# A helical minibinder against a bacterial UPF0102 protein

How does a small protein grip a surface that is part grease and part charge? Burying hydrocarbon is favorable, but every polar group covered along the way gives up water and needs a new partner. That is the problem posed by our target, the bacterial UPF0102 protein SAMN05444682_1052. All the structures and binding effects we discuss are computed, and none has been measured.

Here is the target: MSKSLQTGIQGEDVAVQLLKQQGYRIRCRNWRYKNLEVDVIAEEENILVFIEVKTRAHHAYGMPYEFVDAAKQAKLIRAANQYIAANRYGGEIRFDVVSILYSRENNTYNTRLIRDAFWPD

Here is the starting binder, 75 residues long: MSEIEKDLEYLTKNGQIVWEEVKEFLKERVAKDPNLTLEGYLEEAEKLKKEANTSLERMKIQIVILRIKELIKKQ

Co-folded model of the target and the binder:
């Protein structure tokens, strides 16, 4: 297994642990429909949350790596729309980002939960 | 059917789940300005998004916005 793939799997597990600690209820991990995918779908109170998990190694430069570019935002919005229709969900929704910086030096994760990470404003 | 009306049907019909309320709103805007371009539709949809009262409404309007942008790109 490549180091990049293994880091991604570990990052998702870390993200789910953080979300549970923050009071989220996990509905689904790695949701897929055709070419659409969502890393984590969860609930926080009465809000359905679609979550992107971004994991990066320590020596990666450039802020902000938690930024979700326009193309990925478009895919996430389409994925959310498909999920909502299939599940007949009529409540509030939100898009969150979990940003994870993995330090190989001390084998640790620095995590950040960004609620409401992208909405058209 | 005018070119604008053809674009509106494409935006509301092909491959996307769109609320009837959003579709009716855009039809009303087309009726008021028959010279509206695709860029004009985009502007109207962005205004509608700013006026939306719920996250679900905003998301559904955003789906229409994404489709308009695809049409503009095909020009």
């Amino acid at each position: 297994m490549s180091k990049s793939l293994q880091t991604g799997i570990q990052g998702e597990d870390v993200a789910v642990q953080l979300l549970k600690q923050q009071g989220y209820r996990i509905r689904c991990r790695n949701w897929r429909y055709k070419n659409l995918e969502v890393d984590v779908i969860a609930e926080e109170e009465n809000i359905l949350v679609f979550i992107e998990v971004k994991t990066r190694a320590h020596h990666a430069y450039g802020m902000p790596y938690e930024f979700v570019d326009a193309a990925k935002q478009a895919k996430l919005i389409r994925a959310a729309n498909q999920y909502i229709a299939a599940n007949r969900y009529g409540g509030e929704i939100r898009f969150d980002v979990v940003s994870i910086l993995y330090s190989r030096e001390n084998n640790t994760y620095n995590t950040r939960l960004i609620r409401d990470a992208f909405w058209p404003d | 059917m005018s070119e604008i009306e053809k674009d509106l049907e494409y935006l509301t019909k092909n491959g996307q789940i769109v609320w009837e309320e959003v579709k009716e709103f855009l039809k009303e805007r087309v009726a008021k300005d028959p010279n509206l371009t695709l860029e004009g539709y985009l502007e109207e949809a962005e205004k509608l998004k700013k006026e939306a009262n719920t996250s679900l409404e905003r998301m559904k309007i955003q789906i229409v916005i994404l489709r308009i942008k695809e049409l503009i790109k095909k020009q």

On the target, a helix presents nonpolar A74, I77, A80 and I84 among polar R78 and N81. Beside it lie E92, the strand residues I93 and F95, and a tail ending in W119, P120 and D121. The binder meets this surface mainly with its fourth helix, from S55 to E70. Each trial changes the working design, the best so far, and is compared with it.

## Trial 1: R58→I and M59→K

With R58→I and M59→K, the binder is predicted to bind much more weakly. Its R58 lay against target W119, and M59 reached in among target I77, N81, I93 and W119. The variant has no reliably modelled placement. Putting a charge in those largely nonpolar surroundings is a plausible cause, though we cannot separate the two substitutions. We keep the starting design.

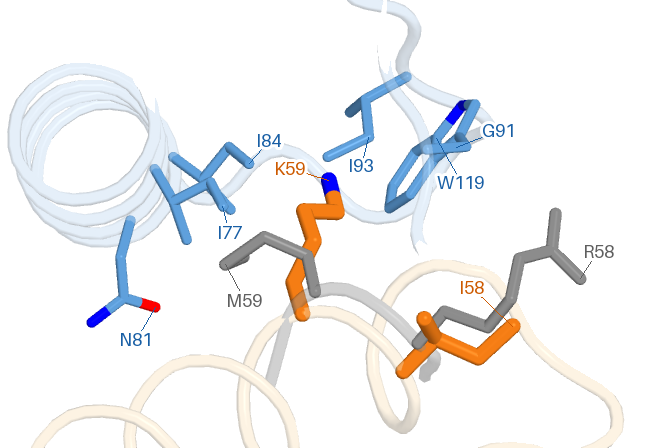
Binder R58→I and M59→K laid onto the earlier pose near target I77, N81, I93 and W119, with old side chains gray, new ones orange and target residues blue. In every panel, a dashed line is a polar contact in that particular model; the text follows the consensus of the predictions, so the two can differ.

## Trial 2: M59→L and Q62→F

The pair M59→L and Q62→F is predicted to bind more tightly. Binder L59 keeps methionine's contacts with target I77, N81 and I93 but gives up W119. F62 touches I77, as the glutamine did, and also reaches W119. Covering this patch with hydrocarbon probably helps, although neither substitution can claim the credit alone. Both enter the working design.

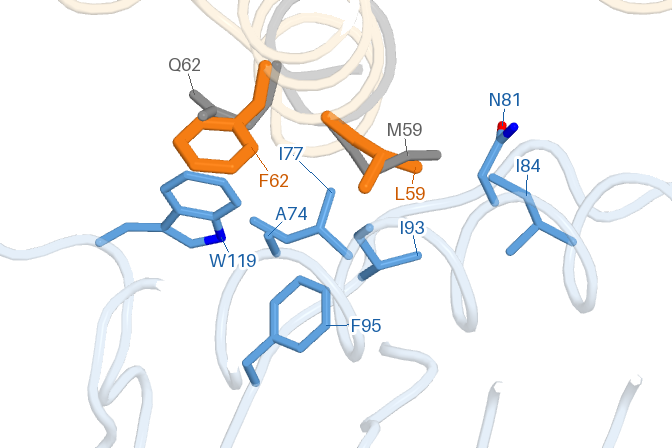
Binder M59→L and Q62→F with target I77, N81, I93 and W119.

## Trial 3: R58→K

Next comes R58→K, and the binder is predicted to bind more tightly. Lysine rests against target W119 just as arginine did, so the local contact does not explain the gain. Elsewhere, binder Q16 meets target A85, the backbone of binder I17 hydrogen-bonds to target N81, and binder W19 meets target R78, while some other contacts lapse. We carry K58 forward.

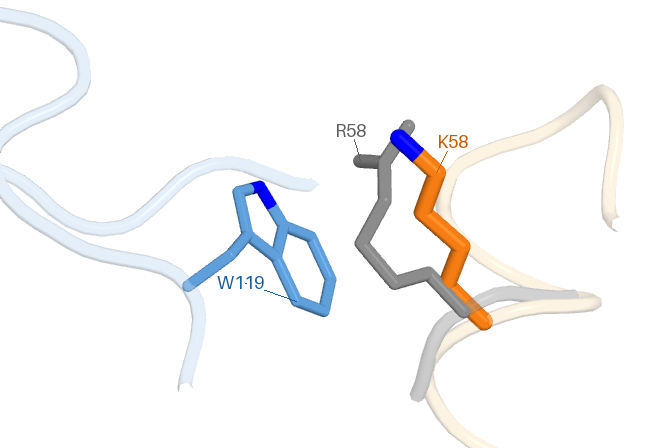
Binder R58→K beside target W119.

## Trial 4: W19→D and I63→L

Together, W19→D and I63→L give a design predicted to bind more weakly. Binder D19 forms a salt bridge with target R78, where tryptophan had lain against it, and L63 keeps isoleucine's partners, target I77, R78 and N81. However, binder Q16 and I17 lose their contacts, and binder R67 comes close to the like charge of R78. A new salt bridge is no guarantee of a net gain, and we keep neither substitution.

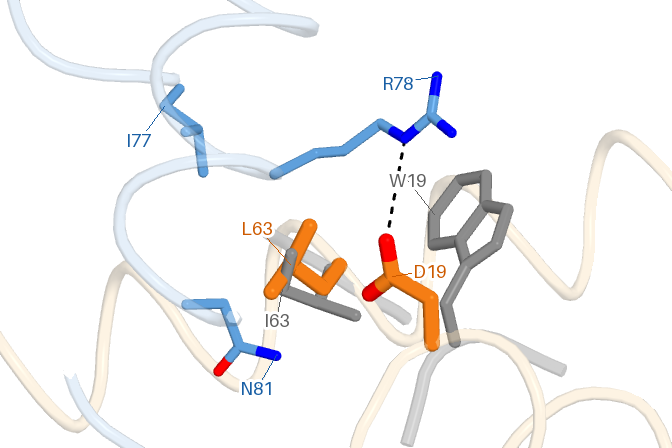
Binder W19→D and I63→L with target I77, R78 and N81.

## Trial 5: I17→M and L59→V

A design carrying I17→M and L59→V is predicted to bind much more weakly. At binder position 17, the backbone hydrogen bond to target N81 disappears. At 59, valine touches target W119 but loses A80 and I84, which leucine reaches in the working design. Valine is shorter and less comfortable in a helix, so it may fill this space poorly, but either substitution could be responsible. Both are dropped.

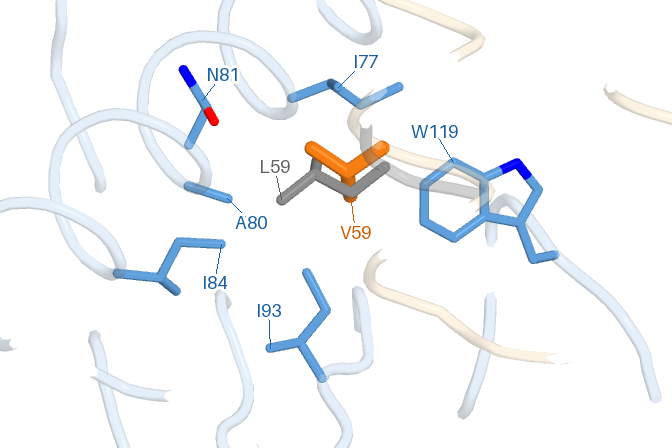
Binder L59→V among target I77, A80, N81, I84, I93 and W119.

## Trial 6: L59→Q

On its own, L59→Q is predicted to bind much more weakly. The binder's leucine sat among target I77, A80, N81, I84 and I93, and with glutamine no dependable complex emerges. The two side chains are similar in size, so the likely trouble is polarity: an amide would shed water to enter a pocket lined mostly with hydrocarbon. Leucine stays.

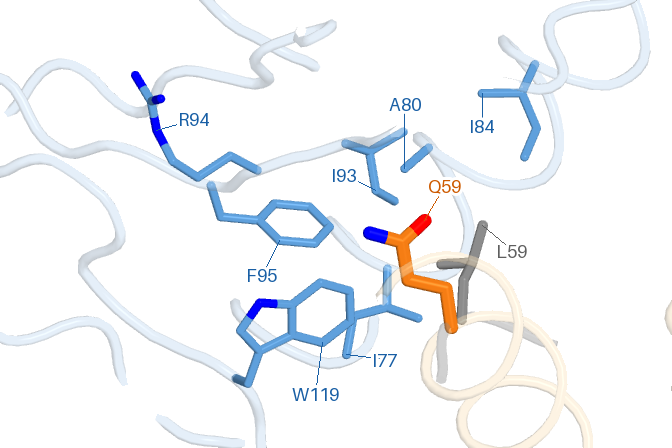
Binder L59→Q laid onto the earlier pose, with target I77, A80, I84, I93 and F95.

## Trial 7: W19→P and F62→A

When W19→P accompanies F62→A, the binder is predicted to bind more weakly. Binder P19 loses tryptophan's contact with target R78, and A62 keeps target I77 but loses W119 and P120. Binder Q16 and I17 also disengage, though binder E70 gains a salt bridge to R78. Proline may disturb the binder's second helix, but this pair cannot tell us which substitution is costly. The working design is unchanged.

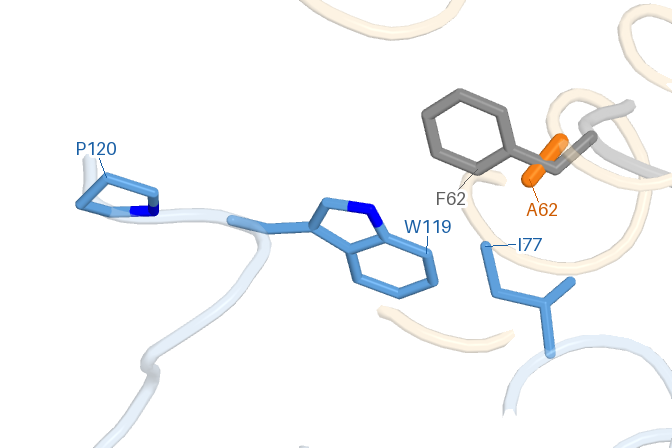
Binder F62→A with target I77, W119 and P120.

## Trial 8: S55→Q and L66→F

The combination of S55→Q and L66→F is predicted to bind much more weakly. Binder S55 hydrogen-bonds through its side chain to target E92 and to the backbone of target I93. Glutamine loses those bonds, keeping only the one from its own backbone to E92. Binder F66 retains target A74 but loses I77, and the binder settles in a different position. Either larger side chain may be pushing it out of register, and we discard both.

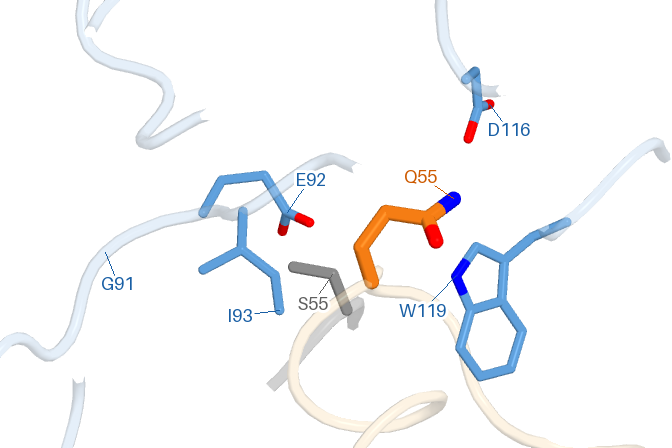
Binder S55→Q near target E92, I93 and W119.

## Trial 9: I63→W

With I63→W alone, the design is predicted to bind much more weakly. Binder I63 lay against I77, R78 and N81 on the target helix, and the tryptophan variant cannot be placed with any certainty. There is probably too little room between the helices for a large, rigid ring system. We keep isoleucine.

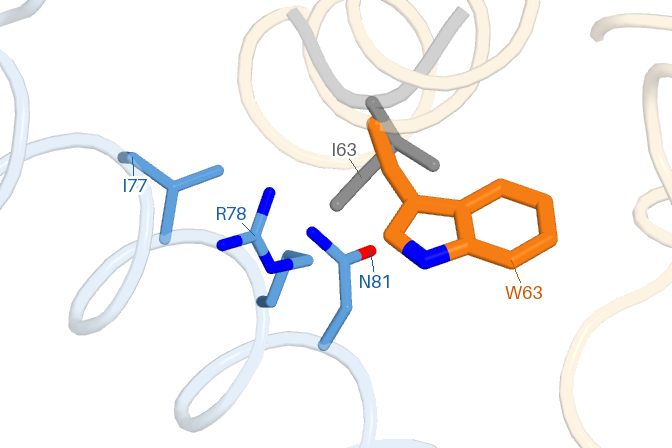
Binder I63→W beside target I77, R78 and N81.

## Trial 10: S55→D and L66→F

Pairing S55→D with L66→F yields a binder predicted to bind much more weakly. No trustworthy arrangement replaces serine's hydrogen bonds to target E92 and I93, or leucine's contacts with target A74 and I77. Aspartate would face the negative charge of E92 and cannot donate a hydrogen bond as serine does. Yet F66 is present here as in trial 8, so the blame remains unassigned. Neither is kept.

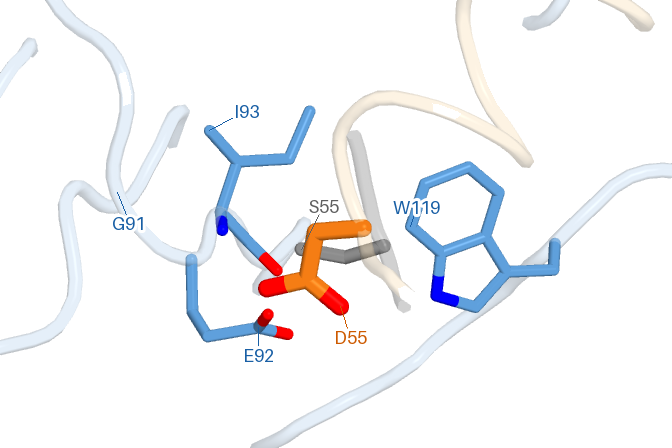
Binder S55→D laid onto the earlier pose, near target E92, I93 and W119.

## Trial 11: E46→K

The charge reversal E46→K is predicted to bind more tightly. This position lies on the binder's third helix, and neither side chain makes a lasting contact with the target. Binder K60 gains a hydrogen bond to target N81, while binder Q16, F62 and L66 each give up some packing. The contacts offer no clear explanation, and the effect may be indirect. K46 joins the working design.

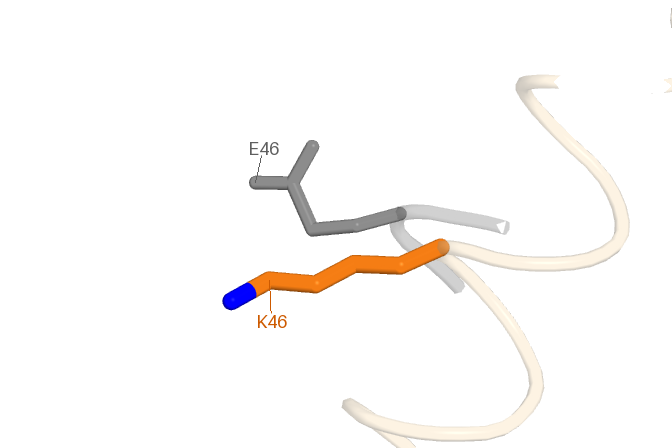
Binder E46→K, with no target residue close enough to be drawn.

## Trial 12: F62→A and I63→G

After F62→A and I63→G, the binder is predicted to bind more tightly. Binder A62 still meets target I77 and P120, while G63 only grazes target I77 and N81. Binder K60 loses its hydrogen bond to N81, but the backbone of binder L59 gains one, and binder L66 regains I77.

Less bulk may let the helices sit closer, which would fit the result with tryptophan at 63. Alanine at 62 also appeared in trial 7, with a different partner and the opposite outcome, so the credit belongs to this pair. Both are carried forward.

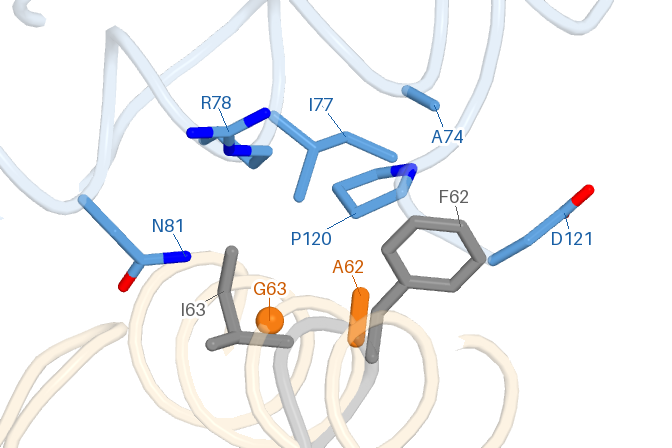
Binder F62→A and I63→G with target I77, R78, N81 and P120.

## Trial 13: S55→Y and L66→W

Introducing S55→Y and L66→W gives a design predicted to bind much more weakly. Binder S55 was bonded to target E92 and I93, and L66 fitted against target A74 and I77. With aromatic rings at both positions, the model finds no convincing way to dock. Crowding at either end of this helical face is a reasonable guess. Serine and leucine remain.

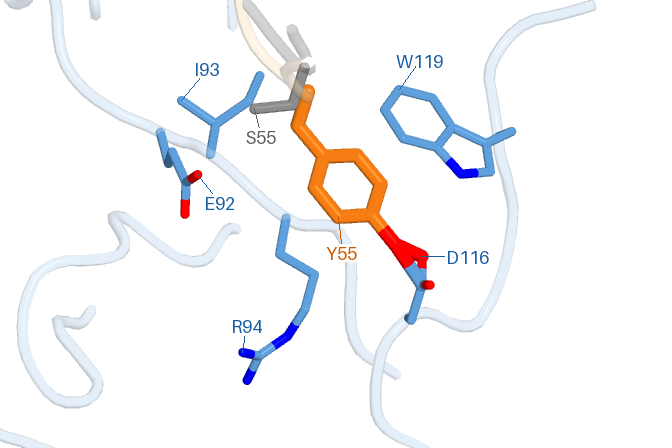
Binder S55→Y near target E92, I93 and W119.

## Trial 14: L59→S

The single substitution L59→S is predicted to bind much more weakly. Binder L59 now touches target I77, A80, N81, I93 and F95, and with serine the binder's placement becomes uncertain. A small hydroxyl side chain would leave this pocket both underfilled and poorly matched. As with glutamine, we infer a need for hydrocarbon here and retain leucine.

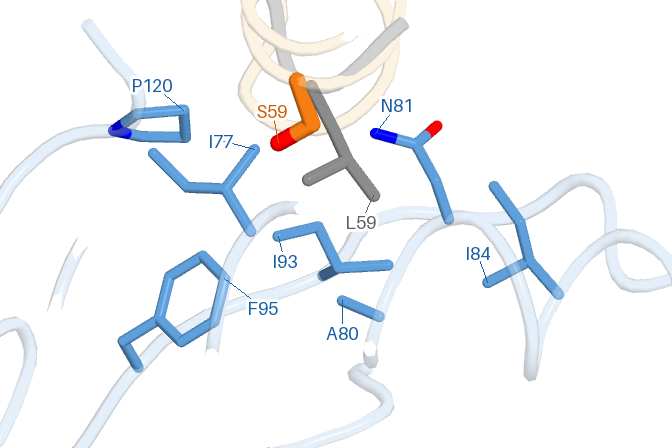
Binder L59→S laid onto the earlier pose, with target I77, A80, N81, I93 and F95.

## Trial 15: W19→D

Taken alone, W19→D is predicted to bind much more weakly. Binder W19 lay against target R78, and this time aspartate forms no persistent contact. Binder Q16 also loses its hydrogen bond to the backbone of target A85. Tryptophan's broad ring may both cover the arginine and steady the nearby binder loop, which fits the loop contacts lost in trials 4 and 7. We keep W19.

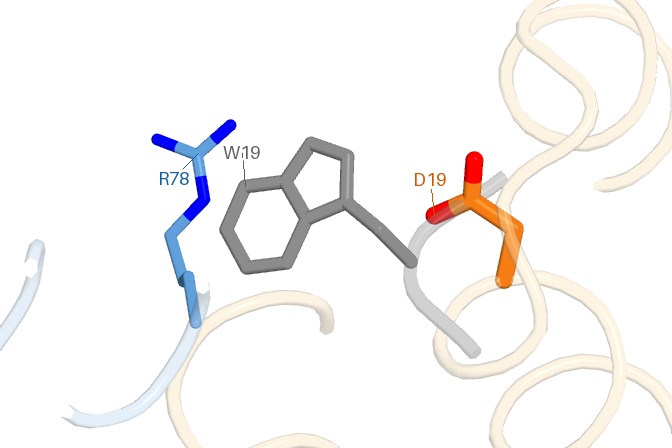
Binder W19→D beside target R78.

## Trial 16: Q16→R and A62→G

With Q16→R and A62→G, the binder is predicted to bind much more weakly. Binder Q16 was hydrogen-bonded to the backbone of target A85, and A62 touched target I77 and P120. The variant has no well-defined bound position. Arginine might be repelled by target R88, or a glycine next to binder G63 might loosen the helix. Neither substitution is adopted.

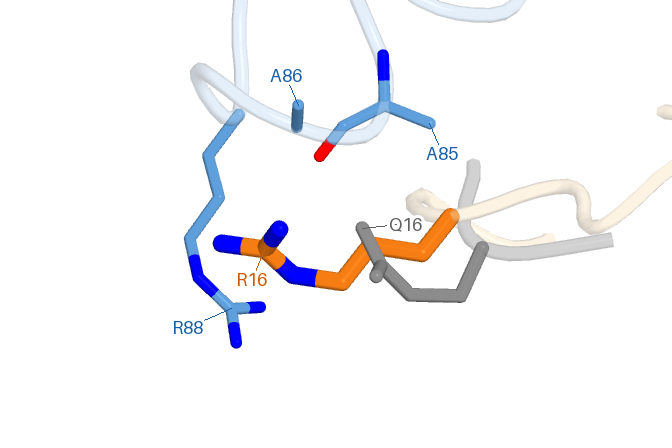
Binder Q16→R laid onto the earlier pose, near target A85, A86 and R88.

## The final design

The best design overall comes from trial 12 and differs from the start by E46→K, R58→K, M59→L, Q62→A and I63→G. It is predicted to bind much more tightly than the starting binder, with a confidently modelled interface.

Its sequence is: MSEIEKDLEYLTKNGQIVWEEVKEFLKERVAKDPNLTLEGYLEEAKKLKKEANTSLEKLKIAGVILRIKELIKKQ

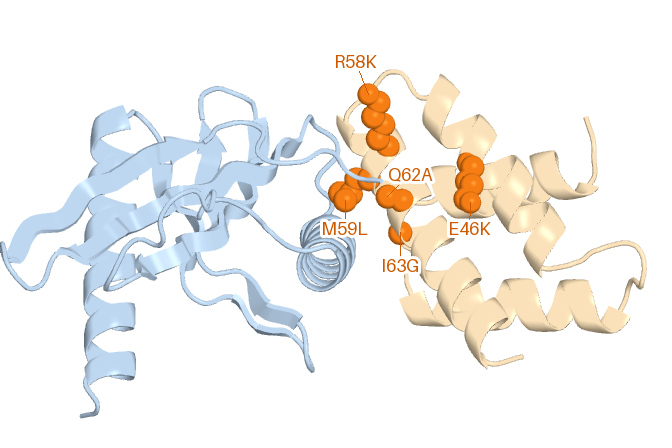
The whole final complex, with the target pale blue, the binder pale orange and the side chains that differ from the start as orange spheres.

## What this target wants from a binder

The predictions favor a helix anchored by leucine at binder position 59, in the pocket formed by target I77, A80, N81, I93 and F95. Polar replacements there fare badly. They also favor a low profile beside target I77, with alanine at 62 and glycine at 63 taken together, and they argue against tryptophan at 63.

At the ends of this face, the favored design keeps serine at 55, hydrogen-bonded to target E92 and I93, and leucine at 66, against target A74 and I77. Larger residues were tried only at both positions at once, always with a large predicted loss. At the rim, the models prefer tryptophan at 19 to aspartate against target R78, and retain glutamine at 16 beside target A85. Lysines at 46 and 58 are favored for reasons the contacts leave open. Overall, the computed results point toward filling the nonpolar pocket, preserving the hydrogen bonds around it, and avoiding bulk where the helices meet.